# Side-chain substitutions in a minibinder for cyclic pyranopterin monophosphate synthase

Target, cyclic pyranopterin monophosphate synthase: MVDVSGKPSTAREAVARGHIAFTPDALRQVRGGGLKKGDPFETARLAGIMAVKHTAALIPLCHPLPISHADVRITPASDGYDIEARVRTTASTGVEMEALTAVSVAALTVYDMVKAIDKGMVIGEIRLIEKTGGKSGPWKRSR

Starting binder: GLTFYAKNTHIFSKMSSFDKARKAIEKYIKAFEKYEKEHPDKVEKDDTRFYLKLQEWLEELEND

Backbone model:
Amino acid sequence: MVDVSGKPSTAREAVARGHIAFTPDALRQVRGGGLKKGDPFETARLAGIMAVKHTAALIPLCHPLPISHADVRITPASDGYDIEARVRTTASTGVEMEALTAVSVAALTVYDMVKAIDKGMVIGEIRLIEKTGGKSGPWKRSR
Amino acid sequence: GLTFYAKNTHIFSKMSSFDKARKAIEKYIKAFEKYEKEHPDKVEKDDTRFYLKLQEWLEELEND
């Protein structure tokens, strides 16, 4: 267990976003509902939510945290889908890595489920959007 | 045809917490076990793999 002395257990939240881009033909197929594996987005949301719980196992210096809320949303964009994760805890460290990991794993799950029709998908723009709580206070991406 | 998994992903549509994820997973597992008993010859390899993954995740969620 890493040193948490001097750090109060407080409410903390983080929001991260990412994007997965499709070719136009693959996008039409996905939105047309013809995928044999079914709707990729609900499964991707589940995988992203569970990835929050697995973050400390994947990222060597992250602590396991008692997560009180984890939500992953996947919404249409012009060339694909936007992915957003929101994570909350009451703990002595923040949840930025948990939010980033959730977005990443959700994107990978979409990729895996669609790759039979589009190996050229691009996962990108994985970034922290905002966080609240802790001694450093709030931070919010300006652009 | 569509796998049981593909027809039942809607069970996960309102997850927003680990408690809700646990309940959705339990509901899916119960439905799949009934399906497997009633239609064993329709169970696909992907259905079994996903079921086993969900059992692992359920155990993780119960051990918090």

None of these binders has been made or tested; their structures and binding effects are all computed predictions.

Mutant 1. F50Y/D64M is predicted to leave the binder about as sticky toward the target as before. The hydroxyl added at binder position 50 turns a glancing contact with target T43 into packing and a hydrogen bond, while methionine at 64 rests against target K53 but cannot keep the aspartate's salt bridge. The binder also shifts: its Y28 and E60 gain contacts with target L46 and M50, respectively, and its Y5 leaves target T43 and M113. Gains and losses may cancel, and the starting design is kept.

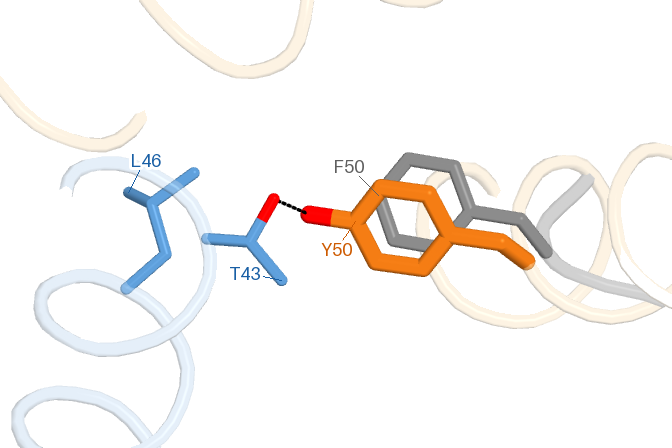
F50Y near target T43 and L46, with the old side chain in gray, the new one in orange and target residues in blue. Here and below, any dashes link polar atoms that lie close in one sampled model; the description keeps to bonds found in a majority of the models.

Mutant 2. S17W, set against the best design so far, gives weaker predicted binding. The binder's S17 sits in a loop and only grazes target A70, yet with tryptophan there the model cannot place the binder reliably. A residue with little contact can still matter, perhaps because space is limited or the loop's shape depends on it. Serine stays.

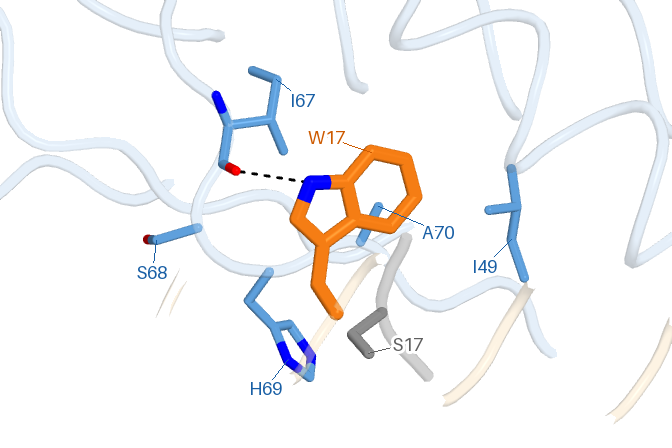
S17W with target I49, I67, S68, H69 and A70.

Mutant 3. The modelled interaction with the target benefits from M15L. Methionine in this binder loop lies against target L46 and I49 and makes a backbone hydrogen bond to target R45. Leucine keeps both hydrophobic contacts, though the hydrogen bond is lost. Its branched, less flexible side chain may settle on this nonpolar patch at a lower cost. This mutant becomes the best design so far.

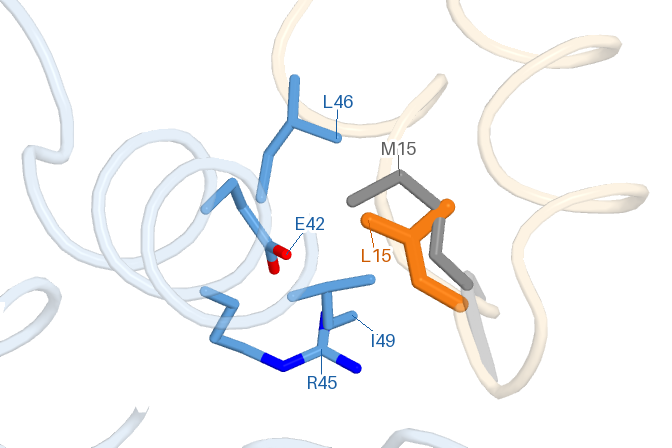
M15L with target E42, R45, L46 and I49.

Mutant 4. After A6R/F12R, predicted affinity for the target is reduced. In the binder's first helix, A6 skims target K36, K37 and G38, while F12 packs against target L46 and hydrogen-bonds through its backbone to target R45. Neither arginine finds a lasting contact. Binder L2 also leaves target K37, and binder Y5 loses hydrogen bonds to target D39 and T43. Added positive charge plausibly suits these basic surroundings poorly, though the two effects cannot be separated. Both substitutions are dropped.

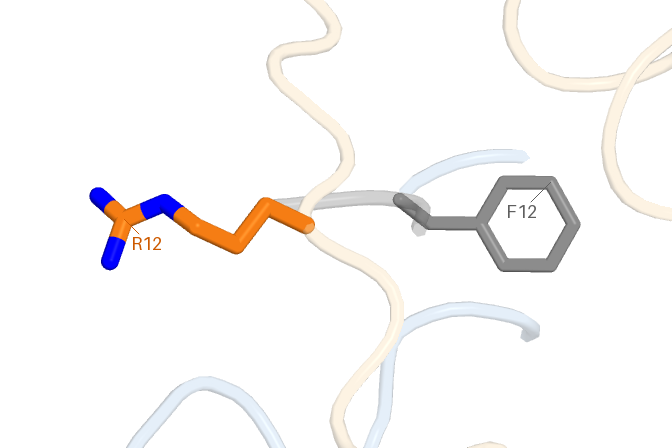
F12R, with the earlier binder superimposed on the new pose.

Mutant 5. With Y5E/W57V, predicted binding suffers badly. The binder's Y5, in the first helix, hydrogen-bonds to target D39 and T43 and packs against target T43 and M113. Its W57, in the third helix, covers target L46, A47 and M50. The mutant has no dependable docking arrangement. Removing two large aromatic rings probably strips away much of the buried surface, but neither substitution can be blamed alone, and neither is kept.

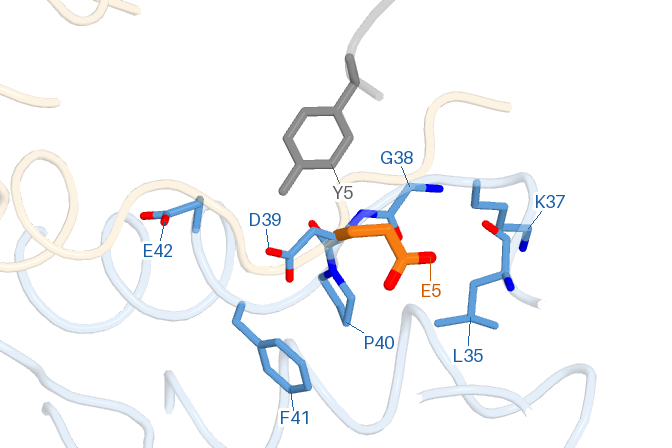
Y5E laid onto the earlier design's pose, near target L35, K37, D39 and E42.

Mutant 6. In this binder, F18N reduces predicted binding. From the second helix, the phenylalanine reaches a largely hydrophobic patch formed by target I49, V52, K53 and I67. Asparagine only brushes the last two. Being shorter and polar, it appears unable to cover the surface that the ring buries, so F18 is retained.

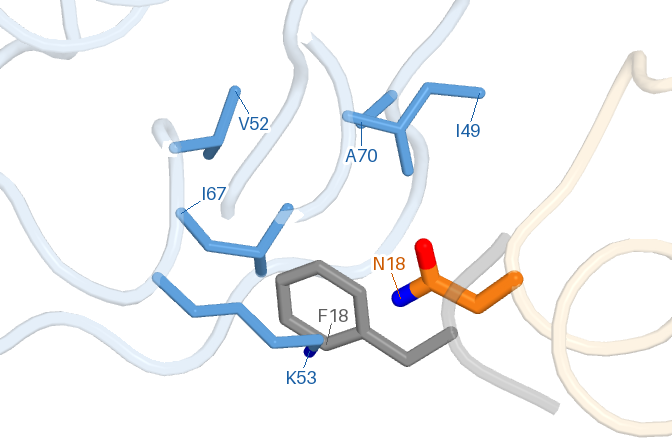
F18N with target I49, V52, K53, I67 and A70.

Mutant 7. Y5K is expected to make the binder less sticky toward the target. The tyrosine's contacts with target D39, T43 and M113 disappear, and lysine holds no steady partner. As the binder shifts, its L2 comes off target K37 and its L15 off target L46, although its F18 gains target A70. Repulsion from target K36 and K37 is a reasonable guess at the cause. The substitution is not carried forward.

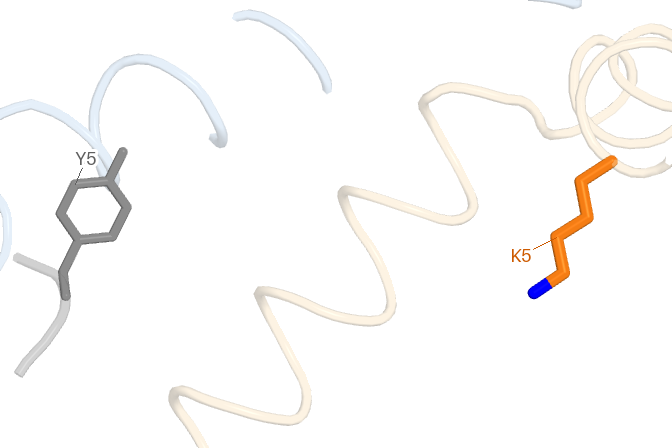
Y5K, with the earlier binder superimposed on the new pose.

Mutant 8. E60R/L61M, compared with the best design so far, gives far weaker computed binding. In the binder's third helix, E60 hydrogen-bonds to target H54 and L61 nestles against target M50 and K53. No trustworthy complex emerges for the mutant. Reversing a charge near target K53 and H54 could be unfavorable, but the more flexible methionine may contribute too. Both original residues stay.

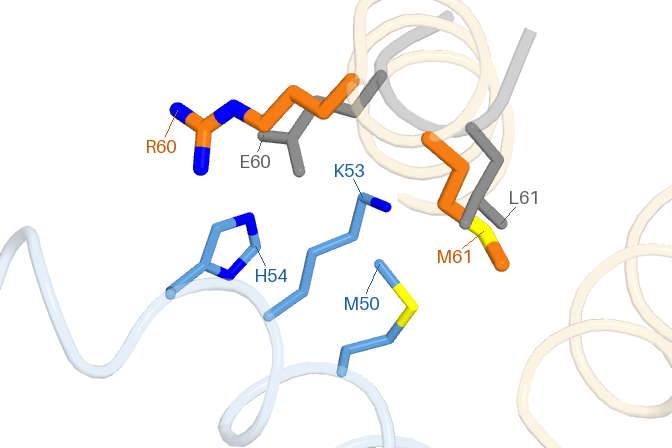
E60R/L61M with target M50, K53 and H54.

Mutant 9. The predicted interaction between the target and the T9H/F18V mutant suffers. In the binder's first helix, histidine replaces the threonine's packing against target E42 with a hydrogen bond. Valine at 18 gives up the ring's broad contact and only skims target K53, I67 and A70, and binder F12 loses its backbone hydrogen bond to target R45. Together with F18N, this suggests that position 18 needs bulk, although T9H may share the blame. The pair is set aside.

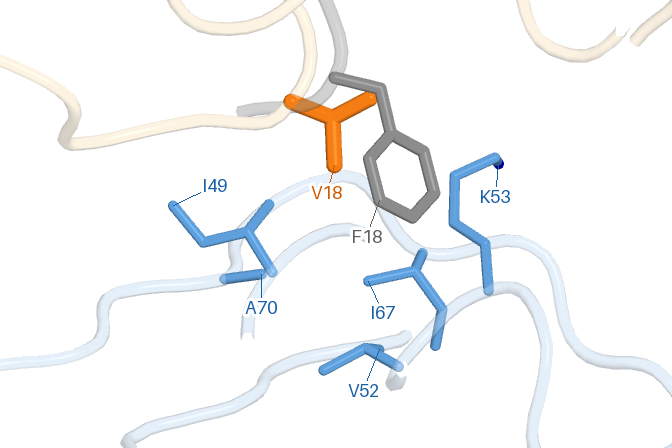
F18V with target I49, V52, K53, I67 and A70.

Mutant 10. Following L15I/S16N, computed affinity for the target is improved. Isoleucine at binder position 15 keeps target I49, gives up target L46 and restores the backbone hydrogen bond to target R45. Next door, asparagine preserves the backbone-to-backbone hydrogen bond with target A70 and trades the serine's backbone bond to target H69 for packing against target H69 and D71. The loop may now fit better between the target's helix and strand, though the credit belongs to the pair. Both enter the best design so far.

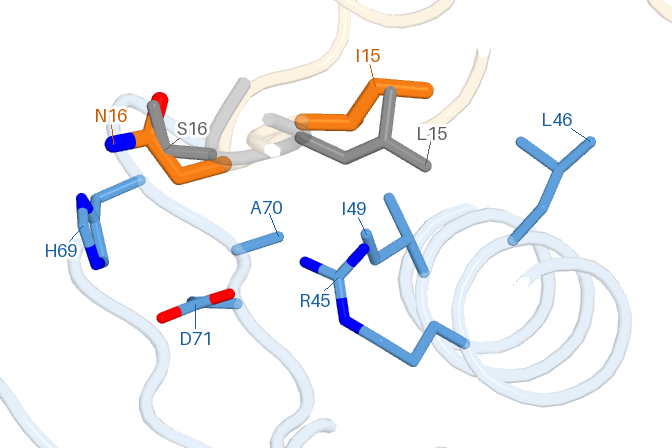
L15I/S16N with target R45, L46, I49, H69, A70 and D71.

Mutant 11. As for S17Q, modelled binding suffers greatly. Where serine lightly touches target A70, glutamine packs against target H69. Meanwhile, binder I15 loses target I49 and binder F18 loses target V52. The longer side chain seems to gain its contact by unseating its hydrophobic neighbors, which is why it pays to look beyond the substituted residue. S17 is retained.

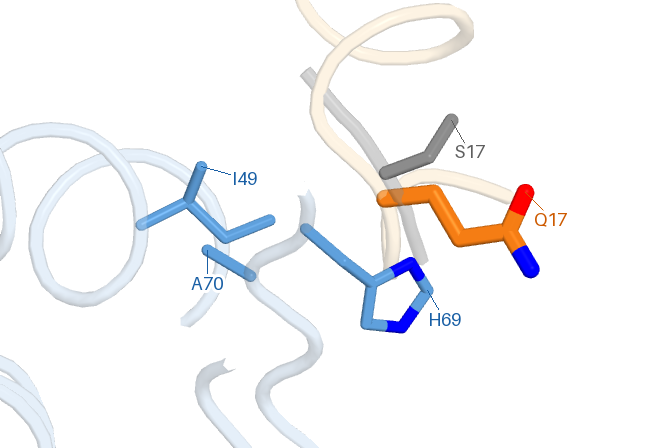
S17Q with target I49, H69 and A70, the earlier binder superimposed on the new pose.

Mutant 12. In this binder, W57V/E60H sharply reduces predicted binding. It removes both the tryptophan that spans target L46, A47 and M50 and the glutamate that hydrogen-bonds to target H54, and the binder's placement becomes uncertain. Valine is probably too small to stand in for the ring, but as in mutant 5, a second substitution clouds the attribution. Neither is adopted.

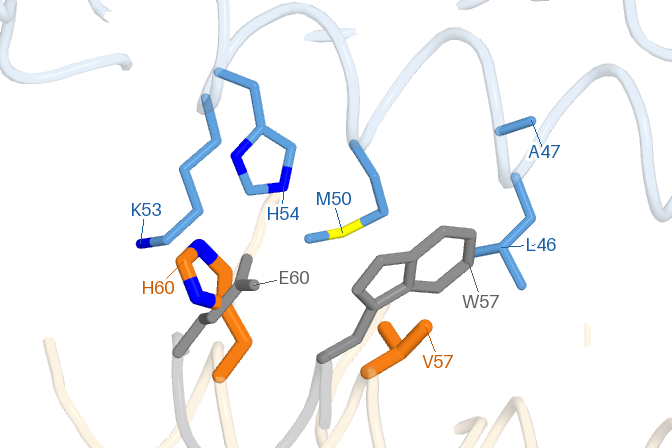
W57V/E60H with target L46, A47, M50, K53 and H54.

Mutant 13. I15G/L61E renders the binder far less sticky toward the target in the prediction. Glycine at 15 keeps only a trace of the contact with target I49 and loses the backbone hydrogen bond to target R45, while binder N16 slips off target D71. Glutamate at 61 still lies against target M50 and K53 and even adds a salt bridge to the lysine. A floppier loop, a charge against nonpolar target M50, or both may outweigh that bridge. The pair is discarded.

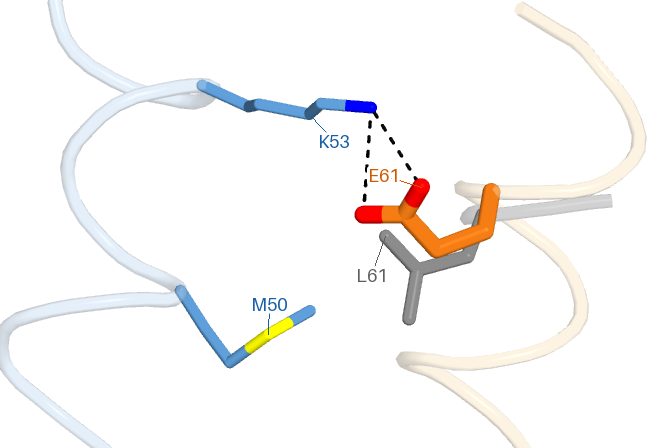
L61E with target M50 and K53.

Mutant 14. F50I/L61V, next to the best design so far, is predicted to bind far more weakly. In the binder's third helix, isoleucine loses the phenylalanine's faint contact with target T43, and valine reaches target M50 but no longer target K53. Binder Y5 also parts from target M113. Both side chains shrink, which may loosen packing at the interface or within the binder itself. F50 and L61 remain.

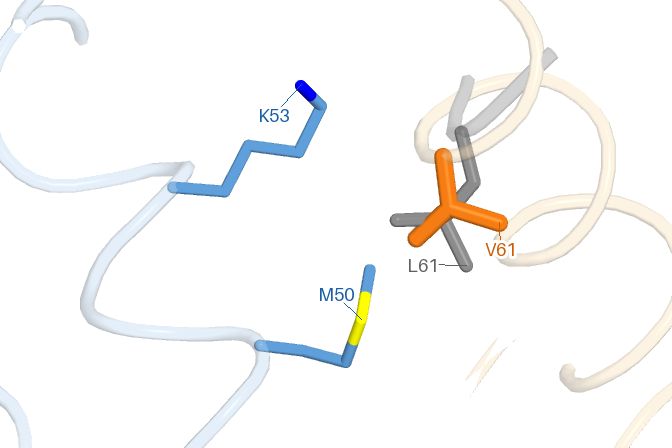
L61V with target M50 and K53.

Mutant 15. The computed interaction between the target and the F12M mutant suffers severely. The binder's phenylalanine sits against target L46, whereas methionine only grazes target E42, R45 and L46. Binder I15 picks up a contact with target L46, evidently without compensating. Since both side chains are nonpolar, the ring's flat, rigid shape is probably what matters. F12 stays.

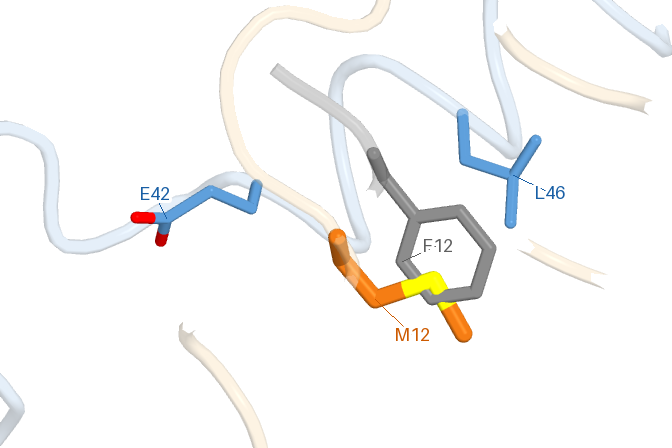
F12M with target E42 and L46.

Mutant 16. After S17V, expected affinity for the target is greatly reduced. Serine makes only marginal contact with target A70, and the valine mutant yields no reliable bound structure, so the contacts do not explain the loss. With aromatic, polar and branched replacements all faring worse, the binder's loop may depend on serine's small size or backbone preferences. Serine is kept again.

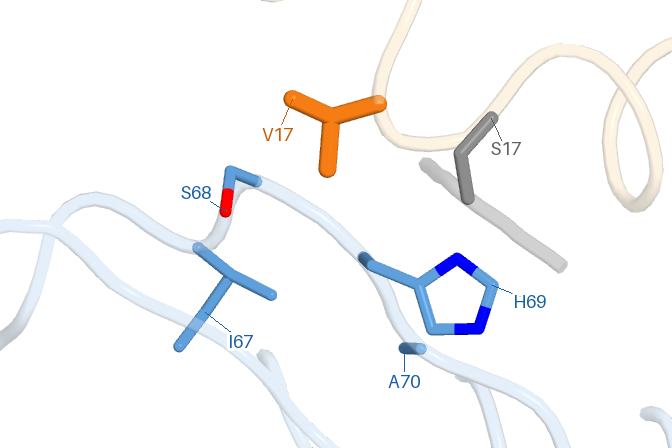
S17V with target I67, S68, H69 and A70.

Mutant 17. In the case of F12Y/I25L, predicted binding suffers heavily. The binder's F12 and I25, from its first and second helices, both press on target L46, and the model finds no convincing placement once they change. An added hydroxyl and a relocated branch look conservative, but a snug hydrophobic cluster may have no room for one or the other. Neither is carried forward.

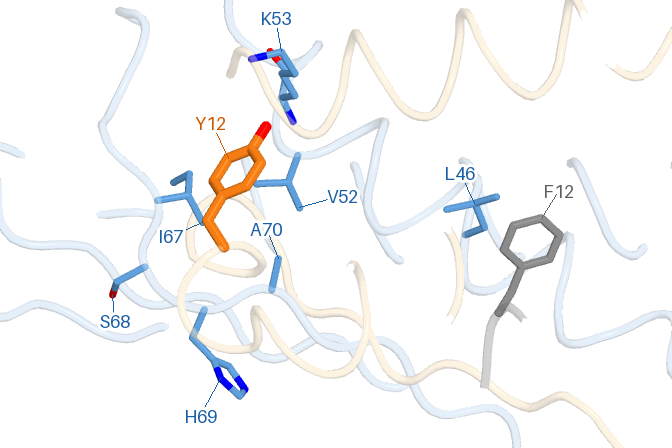
F12Y laid onto the earlier design's pose, with target residues including L46, V52, K53 and I67.

Mutant 18. Here, N16Y/W57M strongly reduces modelled binding. Tyrosine in the binder's loop still touches target D71 but loses target H69 and the backbone hydrogen bond with target A70. Methionine at 57 keeps target L46 and M50 but misses target A47. Two separate parts of the interface thin out at once, and either could account for the drop. The best design so far is unchanged.

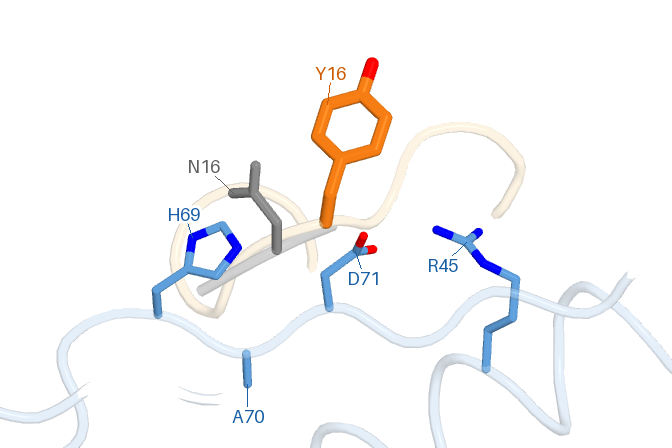
N16Y with target R45, H69, A70 and D71.

Mutant 19. Y5M is predicted to make the binder far stickier toward the target. The tyrosine's hydrogen bond to target T43 and packing against target T43 and M113 give way to methionine lying against target K37. Binder L2 gains a contact with target K36, and binder S13 a backbone hydrogen bond to target R45. A flexible, uncharged side chain may suit the hydrocarbon stem of target K37 and let the first helix settle, which would also fit the poor showing of the charged Y5K. The substitution is kept.

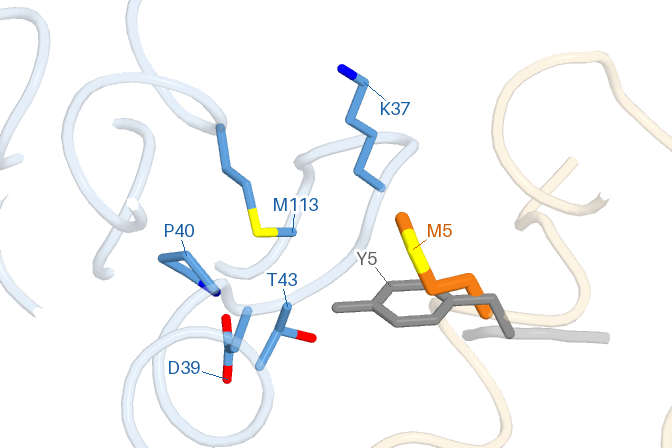
Y5M with target K37, D39, P40, T43 and M113.

The best design overall carries Y5M/M15I/S16N, has a confidently modelled interface and is predicted to bind far better than the start: GLTFMAKNTHIFSKINSFDKARKAIEKYIKAFEKYEKEHPDKVEKDDTRFYLKLQEWLEELEND

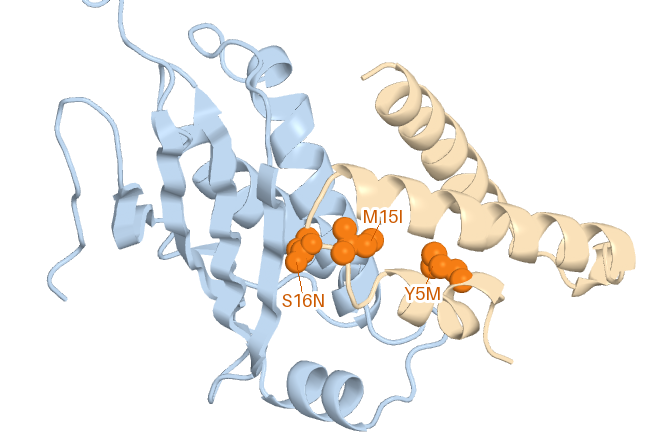
The final complex, with the target in pale blue, the binder in pale orange and the side chains that differ from the start as orange spheres.

The predictions favor a binder that covers the target's helical face with well-fitted hydrophobic side chains: F12 on target L46, F18 on target I49, V52, K53 and nearby I67, W57 on target L46, A47, M50 and H54, and L61 on target M50 and K53. Single substitutions support phenylalanine at binder positions 12 and 18, whereas the case for W57 and L61 rests on paired ones. In the binder's loop, the preference is for a branched hydrophobic residue at 15, asparagine at 16 alongside I15, and serine at 17, with backbone hydrogen bonds to target R45 and A70.

Around this core, the favored design places methionine at binder position 5 against target K37. Its acidic E44, D46 and D64 form salt bridges with target K36, K37 and K53, respectively, and its E60 hydrogen-bonds to target H54, though none of these acidic residues is varied alone. The predictions argue against positive charge at binder position 5, shrinking the aromatic anchors, enlarging residue 17, and accepting a new hydrogen bond or salt bridge at the price of packing in the core.